# Mutating a nanobody against peptidyl-tRNA hydrolase

The target was peptidyl-tRNA hydrolase, an enzyme that recycles tRNA by cutting it free from unfinished peptides. The site was a mostly helical patch of its surface, bordered by strand and loop residues.

Target sequence: MNTKQVIVMRTDTDPPMRKGKMIAQGAHASIAFLARQAGKGRLDLTPAQAHWMKSSFAKICLRVDSESDLMALYGQAKAAGLEVHLITDSGKTEFKEPTRTCLAIGPDEVAKIDAITGHLKLL

Starting nanobody: QLQLVESGGGLVQAGGSLRLSCTASGSTESMGWFRQGPGKEREFVAYIFLSTGSTYYADSVKGRFTISRDNAKNTLYLQMNSLKSEDTAVYYCAADYRYDGQYQDVWGKGTRVTVSS

Here is the predicted structure of the unmutated complex.
Amino acid sequence: MNTKQVIVMRTDTDPPMRKGKMIAQGAHASIAFLARQAGKGRLDLTPAQAHWMKSSFAKICLRVDSESDLMALYGQAKAAGLEVHLITDSGKTEFKEPTRTCLAIGPDEVAKIDAITGHLKLL
Amino acid sequence: QLQLVESGGGLVQAGGSLRLSCTASGSTESMGWFRQGPGKEREFVAYIFLSTGSTYYADSVKGRFTISRDNAKNTLYLQMNSLKSEDTAVYYCAADYRYDGQYQDVWGKGTRVTVSS
């Protein structure tokens, strides 16, 4: 079993995200599958998630240049039953309004994730 | 626990129209429609973010389908016009909501749409 997580970042936001902002948004996306369980007092991990946590812990950063492309990936991942977390910045600091900035897919089997994201370019 | 109930599916002639409804038992952050045709993978149809009213559509339905929401009734709609045989599918409502400070998702059981030629 080979597993990874991908983080898909928008590069077209206005204003453009600085490196620190991208890192913070990506970190939020990466941890969301764990954070959604914070109220349980324990983590219930799928076999693929547990494998990822114990192996390379691989995270692959990819880019899209539109909100529409980001949302298409979100819809595809949800339709496929994959763990997916869309990050919306509240718009209180740099953006004028709530802004979709990135998403994370997985952790899961590489083949399942590549079916959705294998065509995307590296960030 | 948030519940979603779809309705409005049925048999319709090609070129016809149909309106699907999805009622949520509580507040949601965003909602969308997905579908699974015979022998096909489930696919994205349309999505709406309730905070901004922003809508997004799959290329296959743009110009023919319209997603909308009645906030007072907690009800999501999908108006489907100019229906084609390839629109035949089980249509699922999905929602994202906040529970205990975190986003969760939920799916309805689906409503069947059959488009006859």

Residues are numbered sequentially along each chain, not by an antibody scheme. A helical stretch of the target ran from acidic E67, past M71, Y74 and G75, to basic K78 and A79, with L86 and R100 on strands nearby. All structures and binding changes described here were computed by a model, and none was measured. Each round mutated the best design so far, called the parent.

Round 1. With Q to E at position 102, recognition of the target was predicted to stay about the same. The binder's Q102 had rested against target A35 and R36, whereas E102 lay against target K40 and formed a salt bridge with it. Binder Y103 also picked up contact with R36, while binder Q104 lost its hydrogen bond to that residue's backbone. The gains and losses may have cancelled, and the parent was kept.

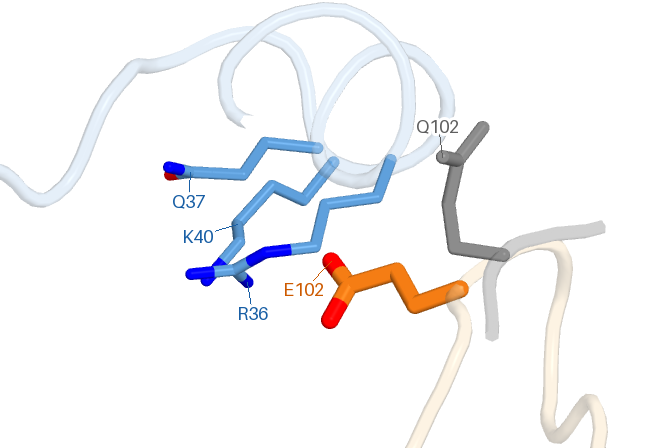
Q102E with the old binder laid onto the new pose, showing the old side chain in gray, the new one in orange and target R36, Q37 and K40 in blue. Dashes in these pictures mark polar contacts in a single prediction; only those that persist from model to model count as bonds in the text.

Round 2. The variant with Y to W at position 47 was expected to bind far more weakly than the parent. The binder's Y47 had leaned on target Y74, but with tryptophan the model could not place the nanobody reliably. The larger double ring may have been too bulky for that spot, so keeping the residue aromatic was not enough. Tyrosine stayed.

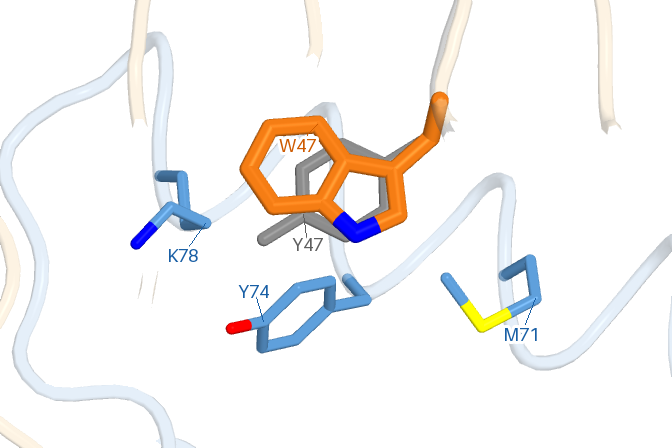
Y47W laid onto the parent's pose, beside target M71, Y74 and K78.

Round 3. For F to E at position 49, D to T at position 96 and D to S at position 100, modelled binding deteriorated sharply. In the parent, F49 covered target M71, L86 and R100, D96 held target Y74 by a hydrogen bond and K78 by a salt bridge, and D100 only grazed target G39. The variant had no convincing bound arrangement and was dropped. This round alone could not divide the blame among the mutations.

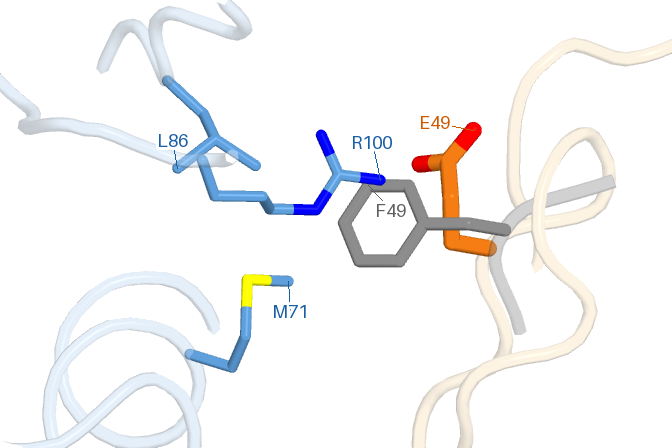
F49E with target M71, L86 and R100.

Round 4. Predicted affinity for Y to K at position 56 went down steeply. The binder's tyrosine had hydrogen-bonded to target E67 while lying across E67 and M71. Lysine could in principle pair with a glutamate, yet no dependable complex emerged. A flexible charged chain was probably a poor substitute for the flat ring, and the parent stood.

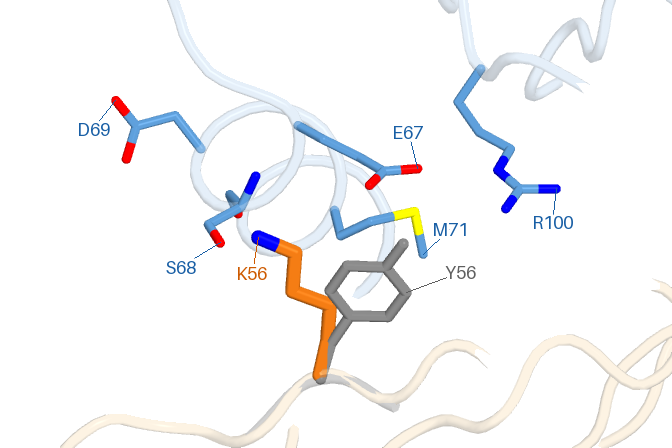
Y56K laid onto the parent's pose, near target E67, S68, M71 and R100.

Round 5. In the presence of Y to Q at position 47, computed binding appeared greatly diminished. The model found no settled way to dock this variant, and it was set aside. Glutamine can form hydrogen bonds but lacks the ring that had met target Y74. Together with the tryptophan result, this suggested that tyrosine's particular size and shape mattered.

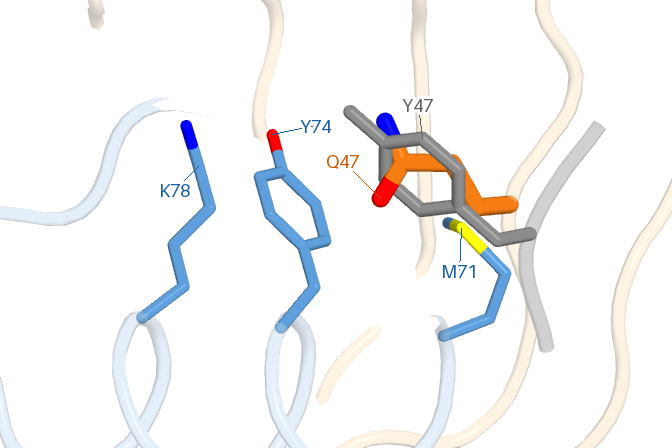
Y47Q with target M71, Y74 and K78.

Round 6. Incorporating F to E at position 49 on its own was predicted to reduce affinity severely. No reliable pose remained, so this mutation was enough to produce a failure like that of round 3. The binder's phenylalanine had supplied a nonpolar face to target M71 and L86. Burying a carboxylate there would probably cost more than nearby target R100 could repay, and F49 was retained.

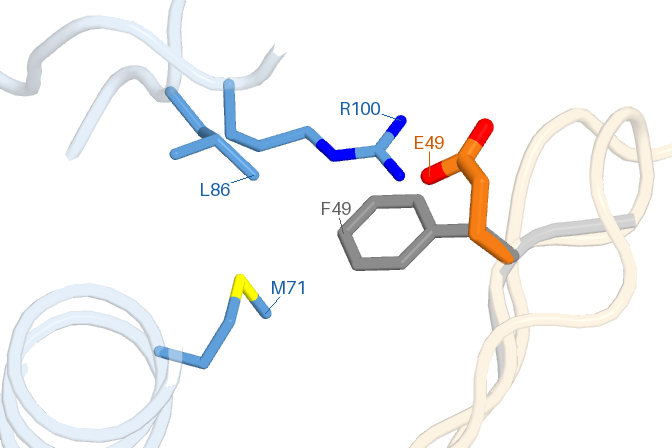
F49E laid onto the parent's pose, against target M71, L86 and R100.

Round 7. With Q to K at position 104, recognition was predicted to continue essentially unaltered. The binder's glutamine had hydrogen-bonded to the backbone of target R36, and lysine found no lasting partner. That bond therefore seemed dispensable, but with nothing gained the parent remained.

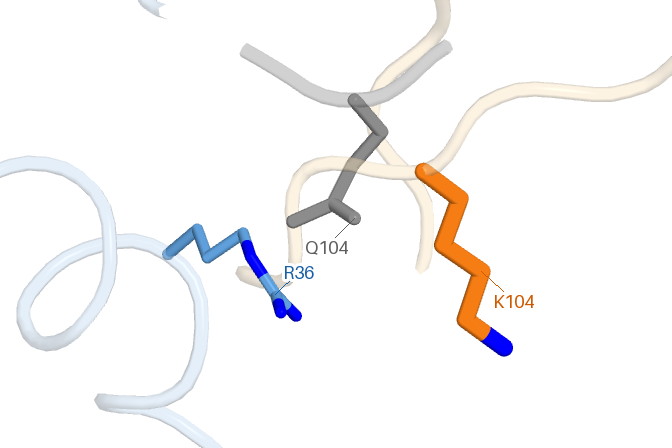
Q104K beside target R36.

Round 8. The variant with D to I at position 96 was expected to bind much more weakly than the parent. Isoleucine could supply neither the aspartate's hydrogen bond to target Y74 nor its salt bridge to target K78, and the nanobody's placement became uncertain. The result suggested that this part of the helix needed a polar, preferably acidic, partner. D96 stayed.

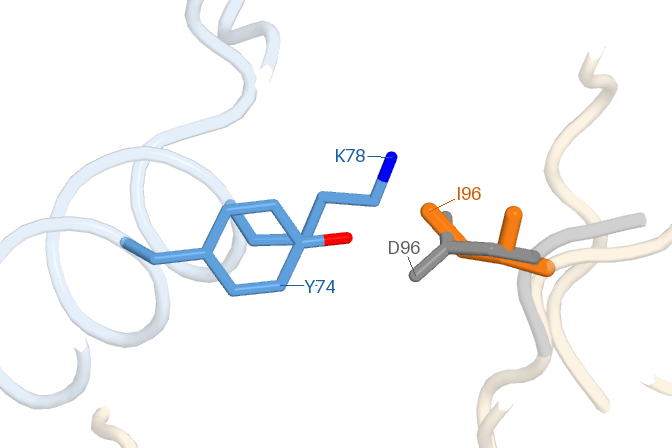
D96I with target Y74 and K78.

Round 9. For Y to H at position 56, modelled binding deteriorated greatly. Histidine kept a ring and the ability to hydrogen-bond, but gave no trustworthy complex. Being shorter and more polar than tyrosine, it may have been unable to reach target E67 while also covering M71. The mutation was discarded.

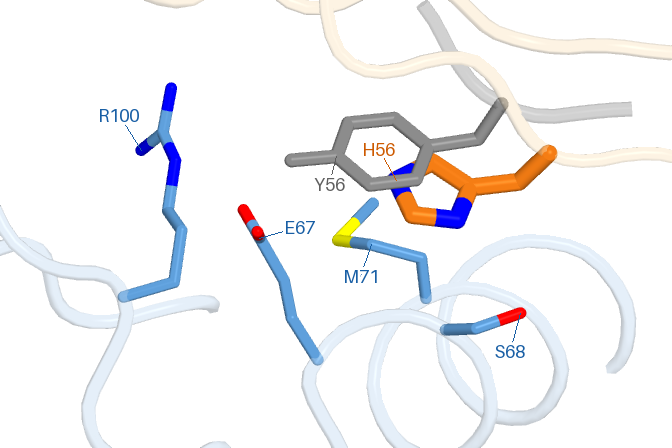
Y56H among target E67, S68, M71 and R100.

Round 10. Predicted affinity for T to D at position 52 went up substantially. The binder's threonine had only brushed target R100, whereas aspartate formed a salt bridge with it. A side chain of similar size now offered a negative charge to the arginine, which probably explained the gain. The D52 design became the parent.

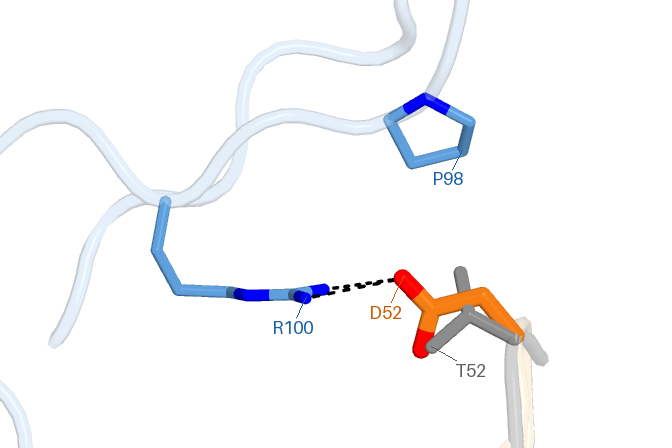
T52D with target P98 and R100.

Round 11. In the presence of L to V at position 50, computed binding appeared enhanced. Neither side chain made steady contact with the target, but binder Y47 gained a hydrogen bond to target Y74. The effect was presumably indirect, with the smaller, beta-branched valine perhaps adjusting how neighboring binder residues sat. V50 was carried forward alongside D52.

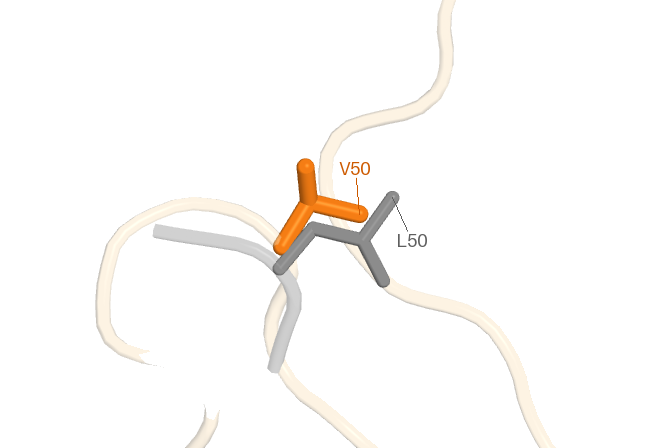
L50V, with no target residue close enough to be drawn.

Round 12. Incorporating S to M at position 54, D to P at position 96 and D to S at position 105 was predicted to reduce affinity drastically. The parent's S54 had hydrogen-bonded to target R100, its D96 to target Y74, and both aspartates had formed salt bridges with target K78. The variant could not be docked with confidence and was dropped. Removing both acidic partners of K78 was a plausible cause, although proline's backbone constraints or methionine's bulk could also have contributed.

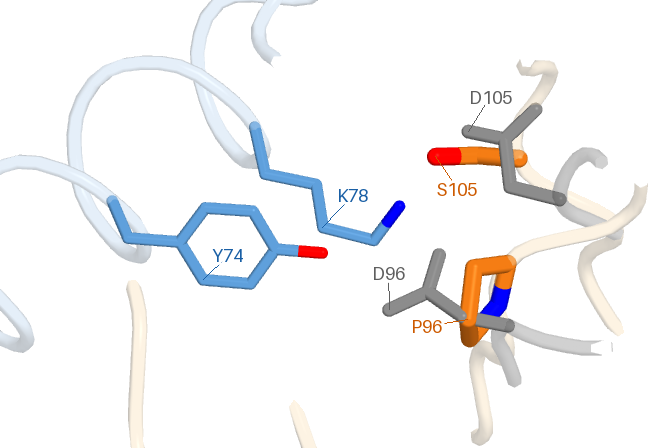
D105S and D96P laid onto the parent's pose, near target Y74 and K78.

Round 13. With Q to Y at position 104, recognition was predicted to deteriorate markedly. Tyrosine made no stable contact, and the hydrogen bond to the backbone of target R36 disappeared. Lysine had lost that bond harmlessly in round 7, so the trouble more likely lay in changes elsewhere. Binder Y47 gave up its contact with target M71 and its hydrogen bond to Y74 while gaining contact with K78, and binder Q102 left target A35. The bulky ring may have shifted the fit, and the parent was kept.

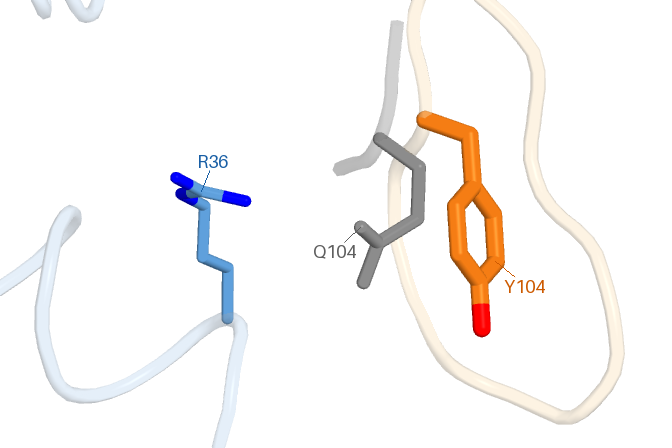
Q104Y beside target R36.

Round 14. The variant with S to W at position 54, Y to I at position 56 and Q to W at position 102 was expected to bind far more weakly. In the parent, S54 and Y56 both hydrogen-bonded to target R100, Y56 also engaged target E67 and M71, and Q102 rested on target A35 and R36. No credible pose survived, so none of the mutations was kept. Losing Y56 was a likely factor given earlier rounds, but its effect could not be separated from that of the tryptophans.

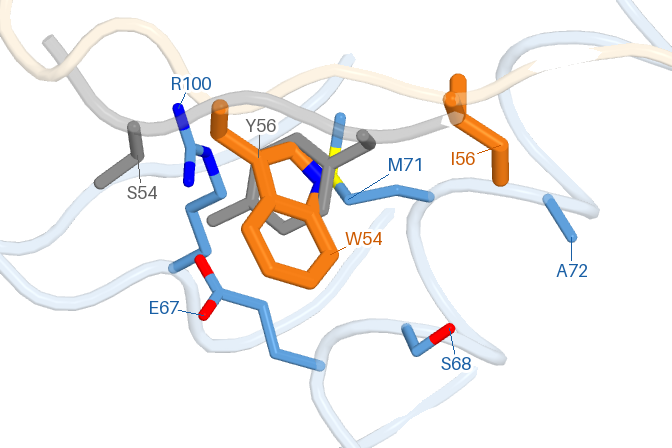
Y56I and S54W with target E67, S68, M71, A72 and R100.

Round 15. For S to L at position 30, Q to E at position 102 and Q to K at position 104, modelled binding improved. The binder's S30 had no regular partner, but leucine settled against target M71 and Y74, a good chemical match for a nonpolar side chain. E102 and K104 did not keep the glutamines' contacts around target A35 and R36. Binder Y47 gained contact with target G75 but lost its hydrogen bond to Y74, and binder S54 lost its bond to target R100. Leucine was the likeliest contributor, as the other mutations had each been neutral in an earlier parent, but it was never tested alone. All three passed into the new parent.

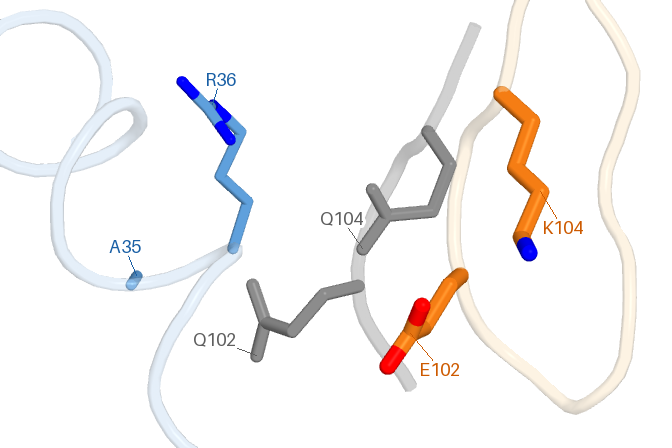
Q102E and Q104K with target A35 and R36.

Round 16. Predicted affinity for Y to L at position 56 fell a long way. The parent's tyrosine spanned target E67, S68 and M71 and hydrogen-bonded to E67, whereas leucine left the model without a clear binding mode. Nonpolar bulk alone apparently could not replace a long ring tipped with a hydroxyl. Y56 stayed.

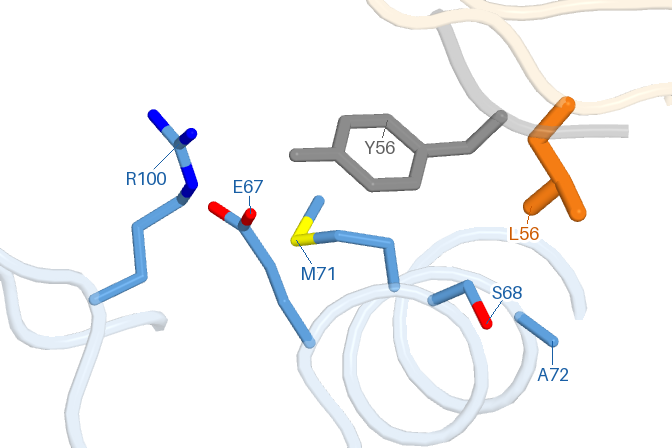
Y56L among target E67, S68, M71, A72 and R100.

Round 17. In the presence of E to D at position 29, L to G at position 30 and K to F at position 104, computed binding appeared much diminished. Glycine erased the leucine's contacts with target M71 and Y74, while binder positions 29 and 104 had no steady contacts before or after. Binder Y47 also drew away from target G75, and binder Y56 from target S68. Losing leucine offered a simple explanation, but an aromatic residue at 104 had already fared badly, so the cause stayed open. The parent was unchanged.

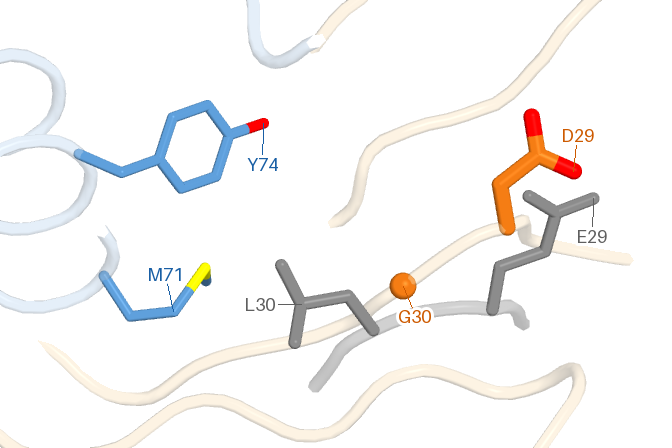
L30G and E29D with target M71 and Y74.

Round 18. Incorporating L to K at position 30, Y to T at position 56 and D to L at position 96 was predicted to cut affinity heavily. These binder mutations put a charge where leucine had met target M71 and Y74, removed the ring beside target E67, and took an acidic partner from target K78. Any of them might have explained why no dependable pose was found. The variant was dropped.

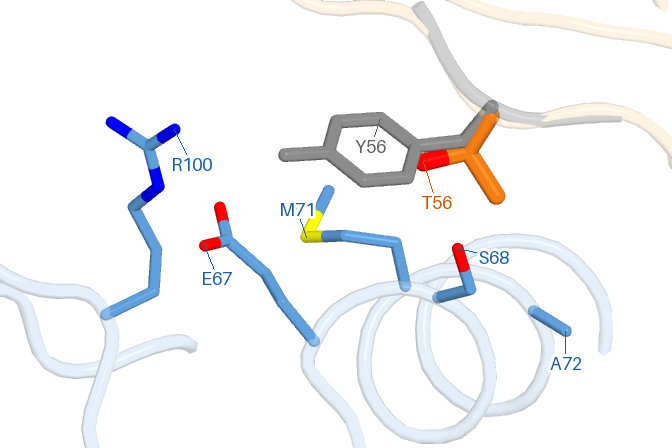
Y56T laid onto the parent's pose, near target E67, S68, M71, A72 and R100.

Round 19. With Y to Q at position 47, now made in the later parent, recognition was predicted to deteriorate. Tyrosine had sat against target M71, Y74 and G75, which glutamine only skimmed, and binder L30 lost its contact with M71. The penalty was milder than in round 5, perhaps because the mutations adopted since then helped hold the complex together. Y47 was again retained.

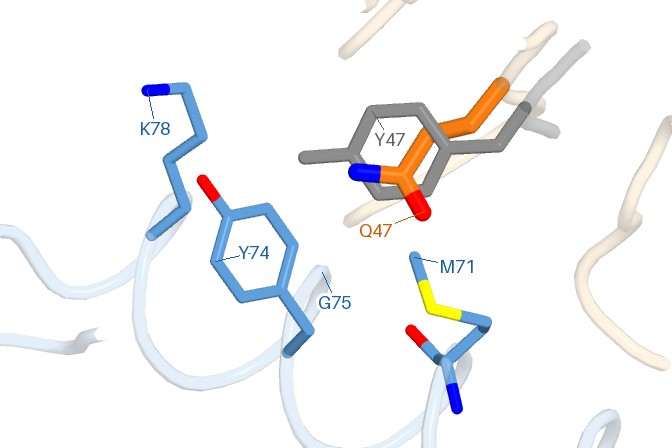
Y47Q with target M71, Y74, G75 and K78.

The best design overall came from round 15 and carried S30L, L50V, T52D, Q102E and Q104K. It was predicted to bind far better than the starting nanobody, with a confidently modelled interface.

Final sequence: QLQLVESGGGLVQAGGSLRLSCTASGSTELMGWFRQGPGKEREFVAYIFVSDGSTYYADSVKGRFTISRDNAKNTLYLQMNSLKSEDTAVYYCAADYRYDGEYKDVWGKGTRVTVSS

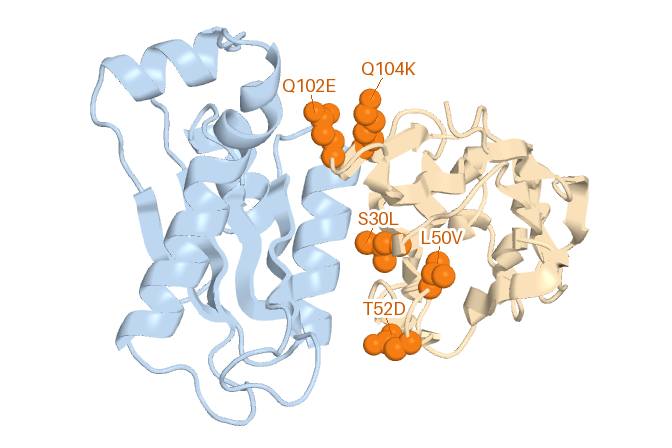
The whole final complex, with the target in pale blue, the binder in pale orange and side chains that differ from the start as orange spheres.

The predictions favored a binder that covered target M71 and Y74 with aromatic and nonpolar side chains. That meant tyrosine at binder position 47, phenylalanine at 49, probably leucine at 30, and a tyrosine at 56 that also hydrogen-bonded to target E67. Around that center they favored acids facing the target's basic residues, with binder D52 at R100 and binder D96 and D105 at K78, although D105 was never changed alone. Valine at binder position 50 seemed to help indirectly. Binder F34, R42, F44 and W107 completed the interface along target A72 to A79, but were not varied.

The predictions disfavored every replacement tried for binder Y47 and Y56, along with an acid at 49, a nonpolar residue at 96 and tyrosine at 104. Contacts with target A35 and R36 appeared optional, since the best modelled design did without them.